The target is region 4 of the sigma-70 factor from Mageeibacillus indolicus, the part of a bacterial sigma factor that recognizes the promoter's −35 element.

Target sequence: MSMEFDALLKKDLTVTSLFDFYGELLPPETKEILHLKYEEDFSYSEIAEHLSISRQAVHLRLQRAVQKLWECETALHGIQRWQERQAKYMAAERALQAADYEETRRILRELEATDA

The site is a helical surface with two characters. Greasy residues (F5, L8, L9, L13, I79, W82, M90) offer places to pack, while acidic ones (D12, D20, E39, E40, D41, E46) surround them, with K37 as a basic exception. The binder is a 79-residue minibinder. Its helix 2 lines up arginines against the acids, and its helix 3 lays leucines on F5, L8 and L9.

Starting binder: PEEYREILAELRAVVASGDREARRAFRERYRPFLRDVRRKLRAIQFHGHHHHHFDEEEVRLLRQLLAAYLLLNRLDDED

The two are predicted to dock like this:
Amino acid sequence: MSMEFDALLKKDLTVTSLFDFYGELLPPETKEILHLKYEEDFSYSEIAEHLSISRQAVHLRLQRAVQKLWECETALHGIQRWQERQAKYMAAERALQAADYEETRRILRELEATDA
Amino acid sequence: PEEYREILAELRAVVASGDREARRAFRERYRPFLRDVRRKLRAIQFHGHHHHHFDEEEVRLLRQLLAAYLLLNRLDDED
């Protein structure tokens, strides 16, 4: 598998994760075009036909929509916080397997302290 | 898994053909399946925890499928 394919895949999965986290915060038109591109896998031409806009307009709207998703993550850190919590759950599981109960309790207390 | 290999072979042939109508037909036929593949791989990459019940060979095939499919989409988007 080439490094180019790995990068392409990572970018796509990152954008779709941002959409899962923040899509409901977006204006309906922005949500719709992201849905068509990343959930329905329409091409630019198919989206242009579906929305009755030019292909150039599709490109610009998608670019702006992805930028809005990143703005949400920059402001809210939702994916970052979720990933940090998952890492702590995995660390707690490893500490428990090693019978390090003090470390296990410490990690679980950190997880409880971050729940809002 | 044998079905995944058959789909991947078809996808690679469509990409190599350079035929836009073949790419469109493939995308319309397999869009729901590849949406499910994307959902599975996204869960693996960003869940932060993974049960080791996933078949590593199957995951590798699904990653190859999605990567080739994204290349197909990129070709259509560049036109």

Every effect below comes from scoring the interface in a modelled structure, so poses and outcomes alike are computed, not measured. Each mutant is compared with the best design so far.

**Mutant 1: H47N, H51F**

With H47N near the end of helix 2 and H51F in the loop after it, this mutant comes out level with the starting design in the prediction, which stays the best design so far. H47 packs on the target's W82, and N47 still does. Position 51 has no steady contact either as histidine or as phenylalanine. Little changes at the interface, which fits the result.

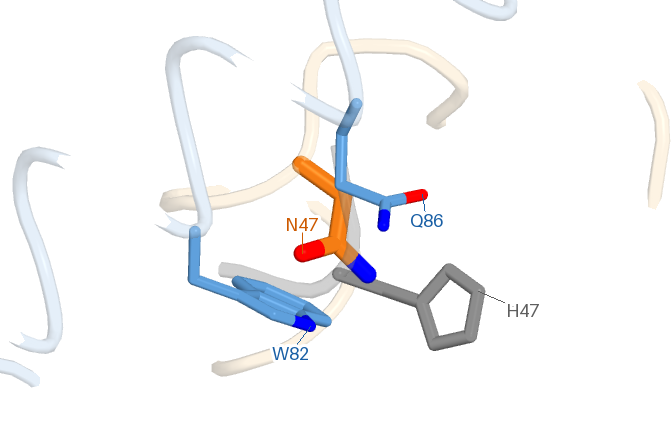
H47N beside the target's W82 and Q86, with the old side chain gray, the new one orange and the target blue. Here and below, any dashes link polar atoms that lie close in one sampled model; the description keeps to bonds found in a majority of the models.

**Mutant 2: R27V, R42W, D77S**

Replacing two helix 2 arginines and a helix 3 aspartate together, this mutant comes out far behind in the prediction, and none of it is kept. R27 pairs with the target's E46, R42 pairs with D20 and hydrogen-bonds to T16, and D77 pairs with K37. The model gives no dependable pose for the mutant, so its new contacts can't be read. A likely reason is that all three replacements remove a charge that has an opposite partner.

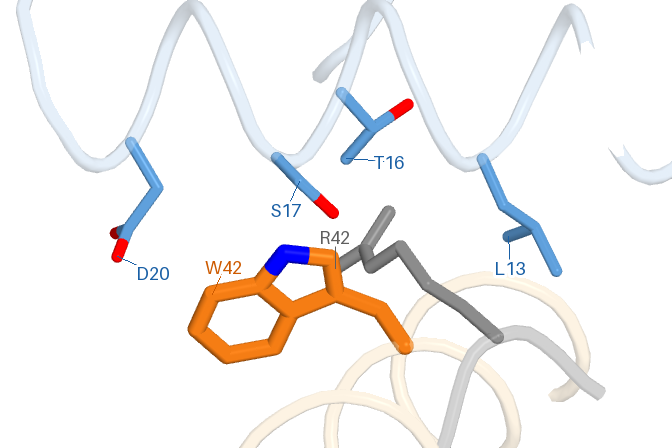
R42W near the target's L13, T16, S17 and D20.

**Mutant 3: R31D, F46V**

Both replacements sit in helix 2, and the pair falls far behind in the prediction, so the best design so far is unchanged. R31 pairs with the target's E46 and its side chain hydrogen-bonds to the backbone of E40; F46 packs on S17 and W82. Again the pose is unreliable. R31D probably hurts by setting a negative charge among acids, though F46V, which shortens a greasy side chain, may share the blame.

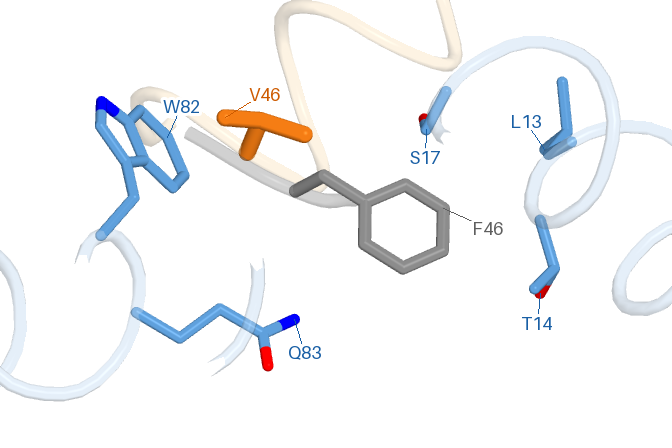
F46V, laid onto the earlier design's pose, near the target's L13, T14, S17, W82 and Q83.

**Mutant 4: R27H, D77G**

Here R27H in helix 2 joins D77G near the end of helix 3, and the mutant comes out behind in the prediction. It is dropped. H27 has no steady contact where R27 paired with the target's E46. G77 keeps only the hydrogen bond from its own backbone to R55, losing the salt bridge to K37 and the contacts with Y44. Glycine has no side chain to make them, which plausibly explains part of the loss.

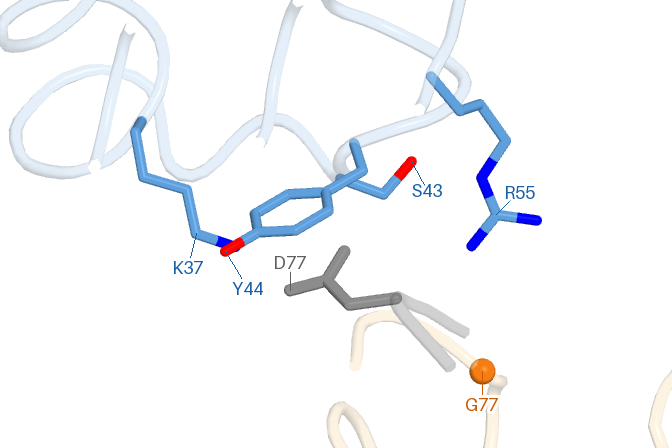
D77G near the target's K37, S43, Y44 and R55.

**Mutant 5: R35K, R38W**

Two neighboring arginines on helix 2 change, and in the prediction the mutant lands far behind. The best design so far stays. R35 pairs with the target's E40 and packs on E39, while R38 pairs with D12 and D41. No trustworthy pose comes back. R35K keeps its positive charge, so the more likely culprit is R38W, which trades charge for a bulky aromatic beside two acids; the pair doesn't prove it.

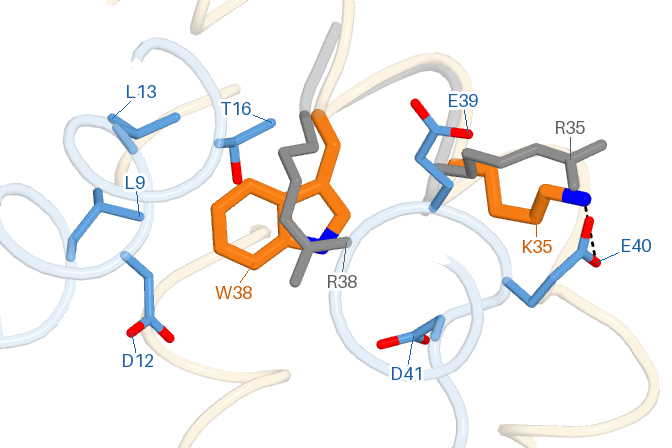
R38W and R35K near the target's L9, D12, L13, T16, E39, E40 and D41.

**Mutant 6: L70M, R74H**

This helix 3 pair comes out behind in the prediction and isn't carried forward. L70 packs on the target's L8, L9 and D12, but M70 holds only D12. R74 pairs with E4, and H74 finds no steady partner. Lost greasy packing and a lost salt bridge both fit the result, and nothing here separates them.

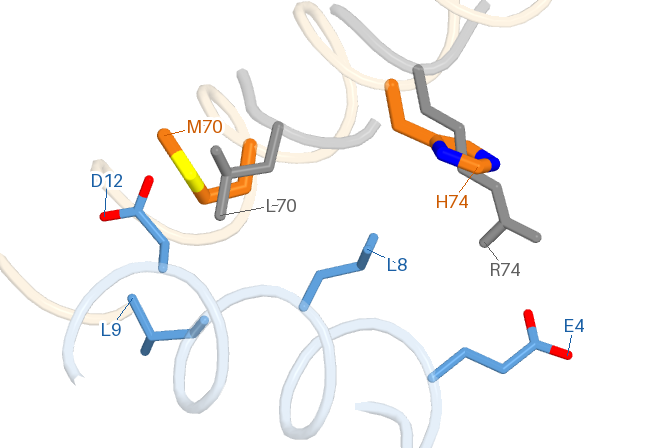
L70M and R74H near the target's E4, L8, L9 and D12.

**Mutant 7: R35G, F46Y, L70I**

Two helix 2 replacements and one in helix 3 put this mutant behind in the prediction, so the best design so far holds. Y46 actually reaches more of the target than F46 did, adding I79 and Q83 to S17 and W82. I70 keeps all of L70's contacts. G35, however, loses the salt bridge to E40 and the packing on E39, so the missing arginine side chain is the clearest suspect.

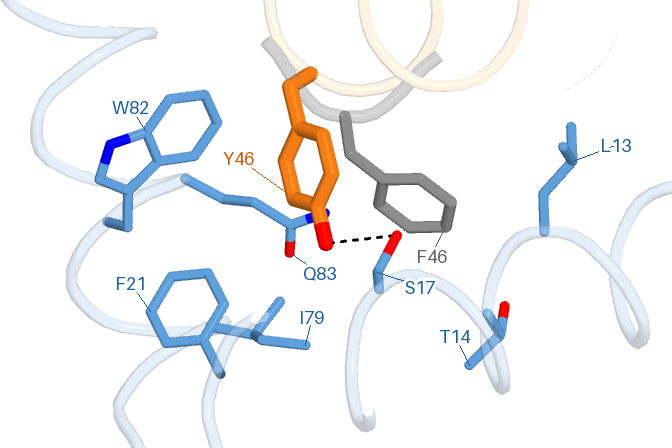
F46Y near the target's L13, T14, S17, F21, I79, W82 and Q83.

**Mutant 8: R38Y, H47Y, L71I**

Spread over helices 2 and 3, these replacements leave the mutant behind in the prediction, and they are set aside. Y47 still packs on the target's W82, and I71 still packs on F5. Y38 hydrogen-bonds to D12 and packs on L13 and T16, but the salt bridges to D12 and D41 are gone. Tyrosine carries no positive charge to answer those acids, a plausible reason for the loss.

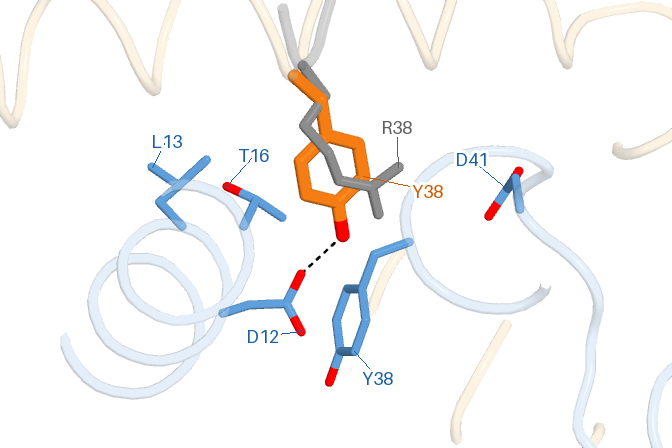
R38Y near the target's D12, L13, T16, Y38 and D41.

**Mutant 9: Q45D, L70W**

One replacement in each of helices 2 and 3, and the mutant comes out far behind in the prediction. It goes no further. Q45 packs on the target's L13, and L70 packs on L8, L9 and D12. The model settles on no reliable pose. Tryptophan is much larger than leucine and may not fit at 70, while Q45D puts a charge against a greasy residue; either could matter.

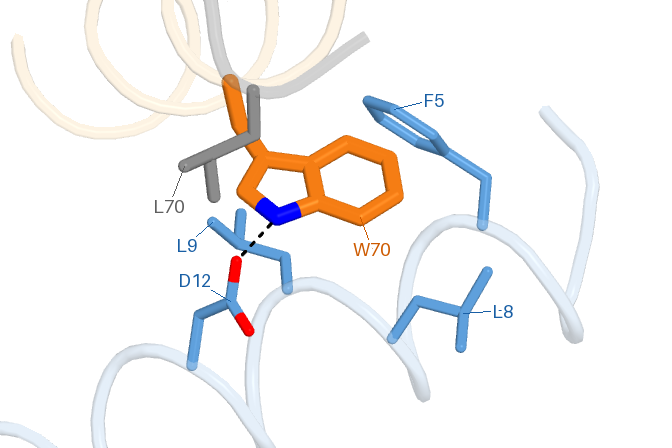
L70W near the target's F5, L8, L9 and D12.

**Mutant 10: R38H, H47N**

Both helix 2 replacements together come out behind in the prediction, leaving the best design so far in place. H38 still hydrogen-bonds to the target's D12 and D41, but R38's salt bridges to them are lost. N47 has only a faint contact with W82 and Q86. The weaker charge pairing at 38 is the likelier cause, since H47N also appears in the first mutant, which comes out level.

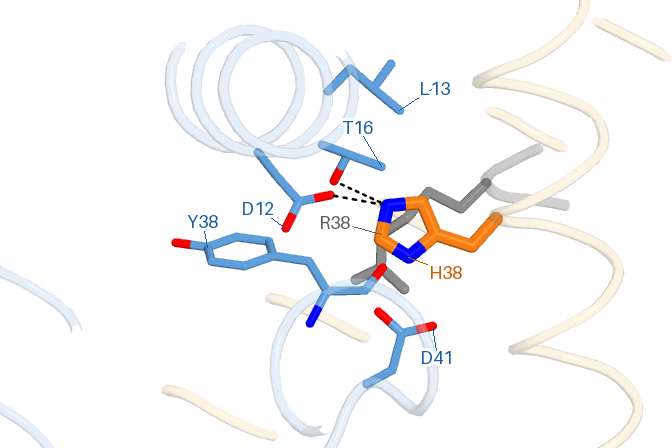
R38H near the target's D12, L13, T16, Y38 and D41.

**Mutant 11: R63L, Q64L, L70F**

All three replacements lie on helix 3, and the mutant drops far behind in the prediction. None is kept. R63 pairs with the target's D6 and packs on L9, Q64 packs on M1, and L70 packs on L8, L9 and D12. The new pose can't be trusted. R63L gives up a charge facing an acid, and L70F adds bulk in a packed spot; the result doesn't tell them apart.

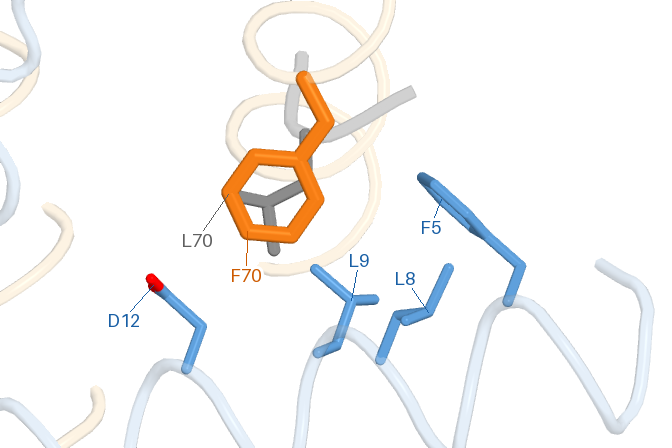
L70F near the target's F5, L8, L9 and D12.

**Mutant 12: H47N, H50E, L71F**

With replacements in helix 2, the loop and helix 3, this mutant comes out ahead in the prediction and becomes the best design so far; all three are carried forward. N47 packs on the target's W82 as H47 did, E50 touches nothing steadily, and F71 packs on F5 as L71 did. The contacts barely change, so they don't explain the gain. An aromatic ring meeting F5 is one possible contributor.

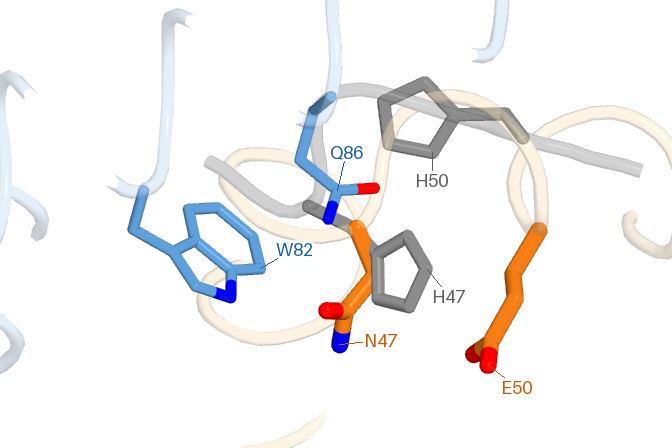
H47N and H50E near the target's W82 and Q86.

**Mutant 13: R63T, N73D**

Made on the new best, this helix 3 pair comes out far behind in the prediction, and the best design so far stands. T63 only grazes the target's L9, on which R63 packs. N73 hydrogen-bonds to D41; D73 pairs with K37 instead, while D77 loses its own salt bridge to K37. The new acid thus seems to replace one charge pair with another rather than add one.

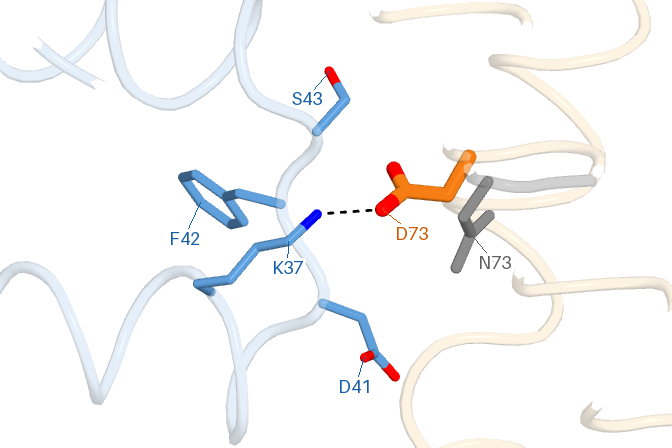
N73D near the target's K37, D41, F42 and S43.

**Mutant 14: R35S, R38Y**

Taking both arginines out of this stretch of helix 2 leaves the mutant far behind in the prediction, so neither replacement is kept. R35 pairs with the target's E40, and R38 with D12 and D41. No dependable pose emerges. Serine and tyrosine are both uncharged, and losing two positive charges opposite three acids is the probable reason.

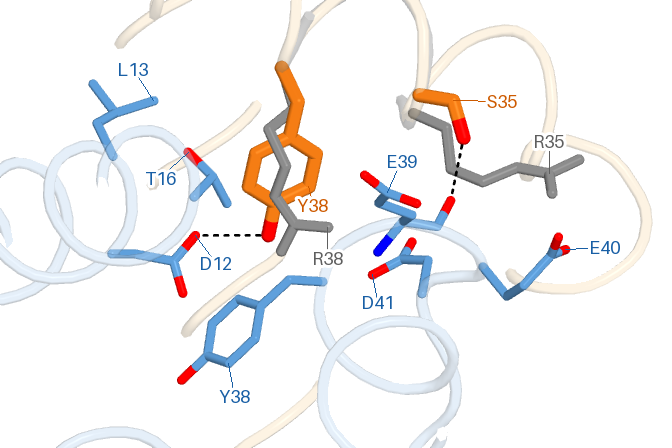
R38Y and R35S near the target's D12, L13, T16, Y38, E39, E40 and D41.

**Mutant 15: F46L, N73M**

One replacement on helix 2 and one on helix 3 bring this mutant out ahead in the prediction, and both join the best design so far. L46 keeps its packing on the target's S17 but loses F46's contacts with I79, W82 and Q83. M73 packs on D41, where N73 made a hydrogen bond. On contacts alone this looks like a loss, so the gain goes unexplained.

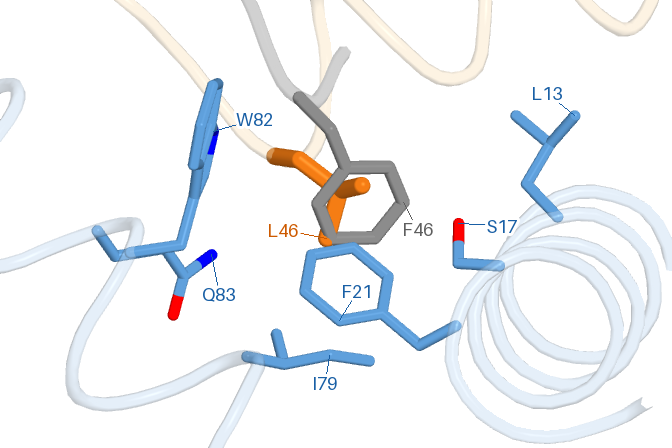
F46L near the target's L13, S17, F21, I79, W82 and Q83.

**Mutant 16: A68T, D79E**

A helix 3 replacement and one at the chain's last residue put this mutant ahead in the prediction, and both are kept. T68 just reaches the target's F5, where A68 had no steady contact. E79 loses D79's faint touch on R55. Elsewhere F71 gains packing on L8, while R63 loses its salt bridge to D6. These small, mixed shifts don't clearly account for the gain.

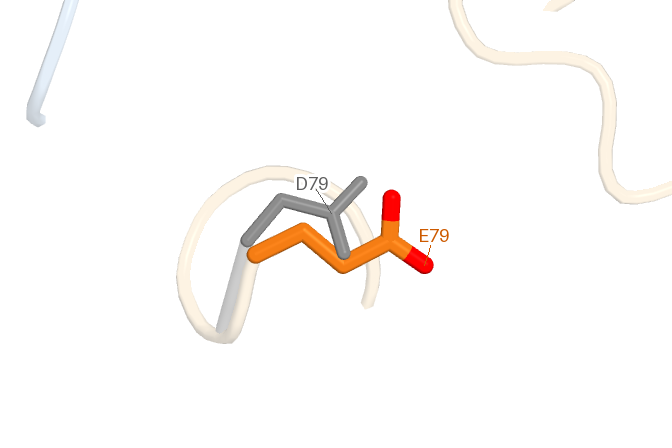
D79E at the end of the binder, with no target residue close enough to be drawn.

**The final design**

The last mutant is the best overall, and its predicted interface comes out far ahead of the starting design's. It carries F46L, H47N, H50E, A68T, L71F, N73M and D79E.

Final binder: PEEYREILAELRAVVASGDREARRAFRERYRPFLRDVRRKLRAIQLNGHEHHHFDEEEVRLLRQLLATYLFLMRLDDEE

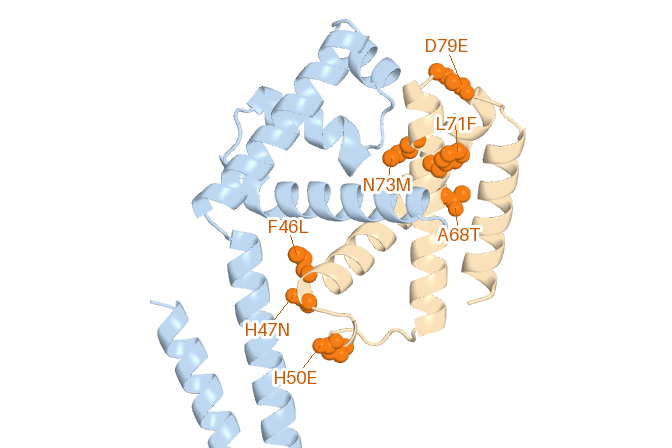
The whole final complex, target pale blue and binder pale orange, with side chains that differ from the start as orange spheres.

**What this target wants from a binder**

The predictions favor a helix 2 rich in arginine. R27 and R31 face E46, R35 faces E40, R38 faces D12 and D41, and R42 faces D20. Every mutant that replaces one of them comes out behind, though always alongside other replacements. Position 38 is the most telling: tryptophan, tyrosine and histidine all appear there only in losing mutants, so hydrogen bonding or packing doesn't seem to make up for the salt bridges.

Helix 3 needs a greasy face. Leucine at 70 packs on L8 and L9, and methionine, isoleucine, phenylalanine and tryptophan there all come in losing mutants, the two aromatics in the ones far behind. Position 71, against F5 and L8, accepts phenylalanine. D77 is the useful acid, because it meets K37; both mutants that remove it lose ground.

Position 46 is less clear. Leucine arrives with a gain, valine and tyrosine with losses, but each has company. Asparagine at 47 appears in mutants that come out level, behind and ahead, so it looks tolerated rather than decisive.

What to avoid, then, is giving up arginines that face acids, adding new acids on helix 2 beside the target's own, and forcing bulk into position 70. No replacement is tested alone, so these remain leanings of the model, and whether any of these designs really binds is unknown.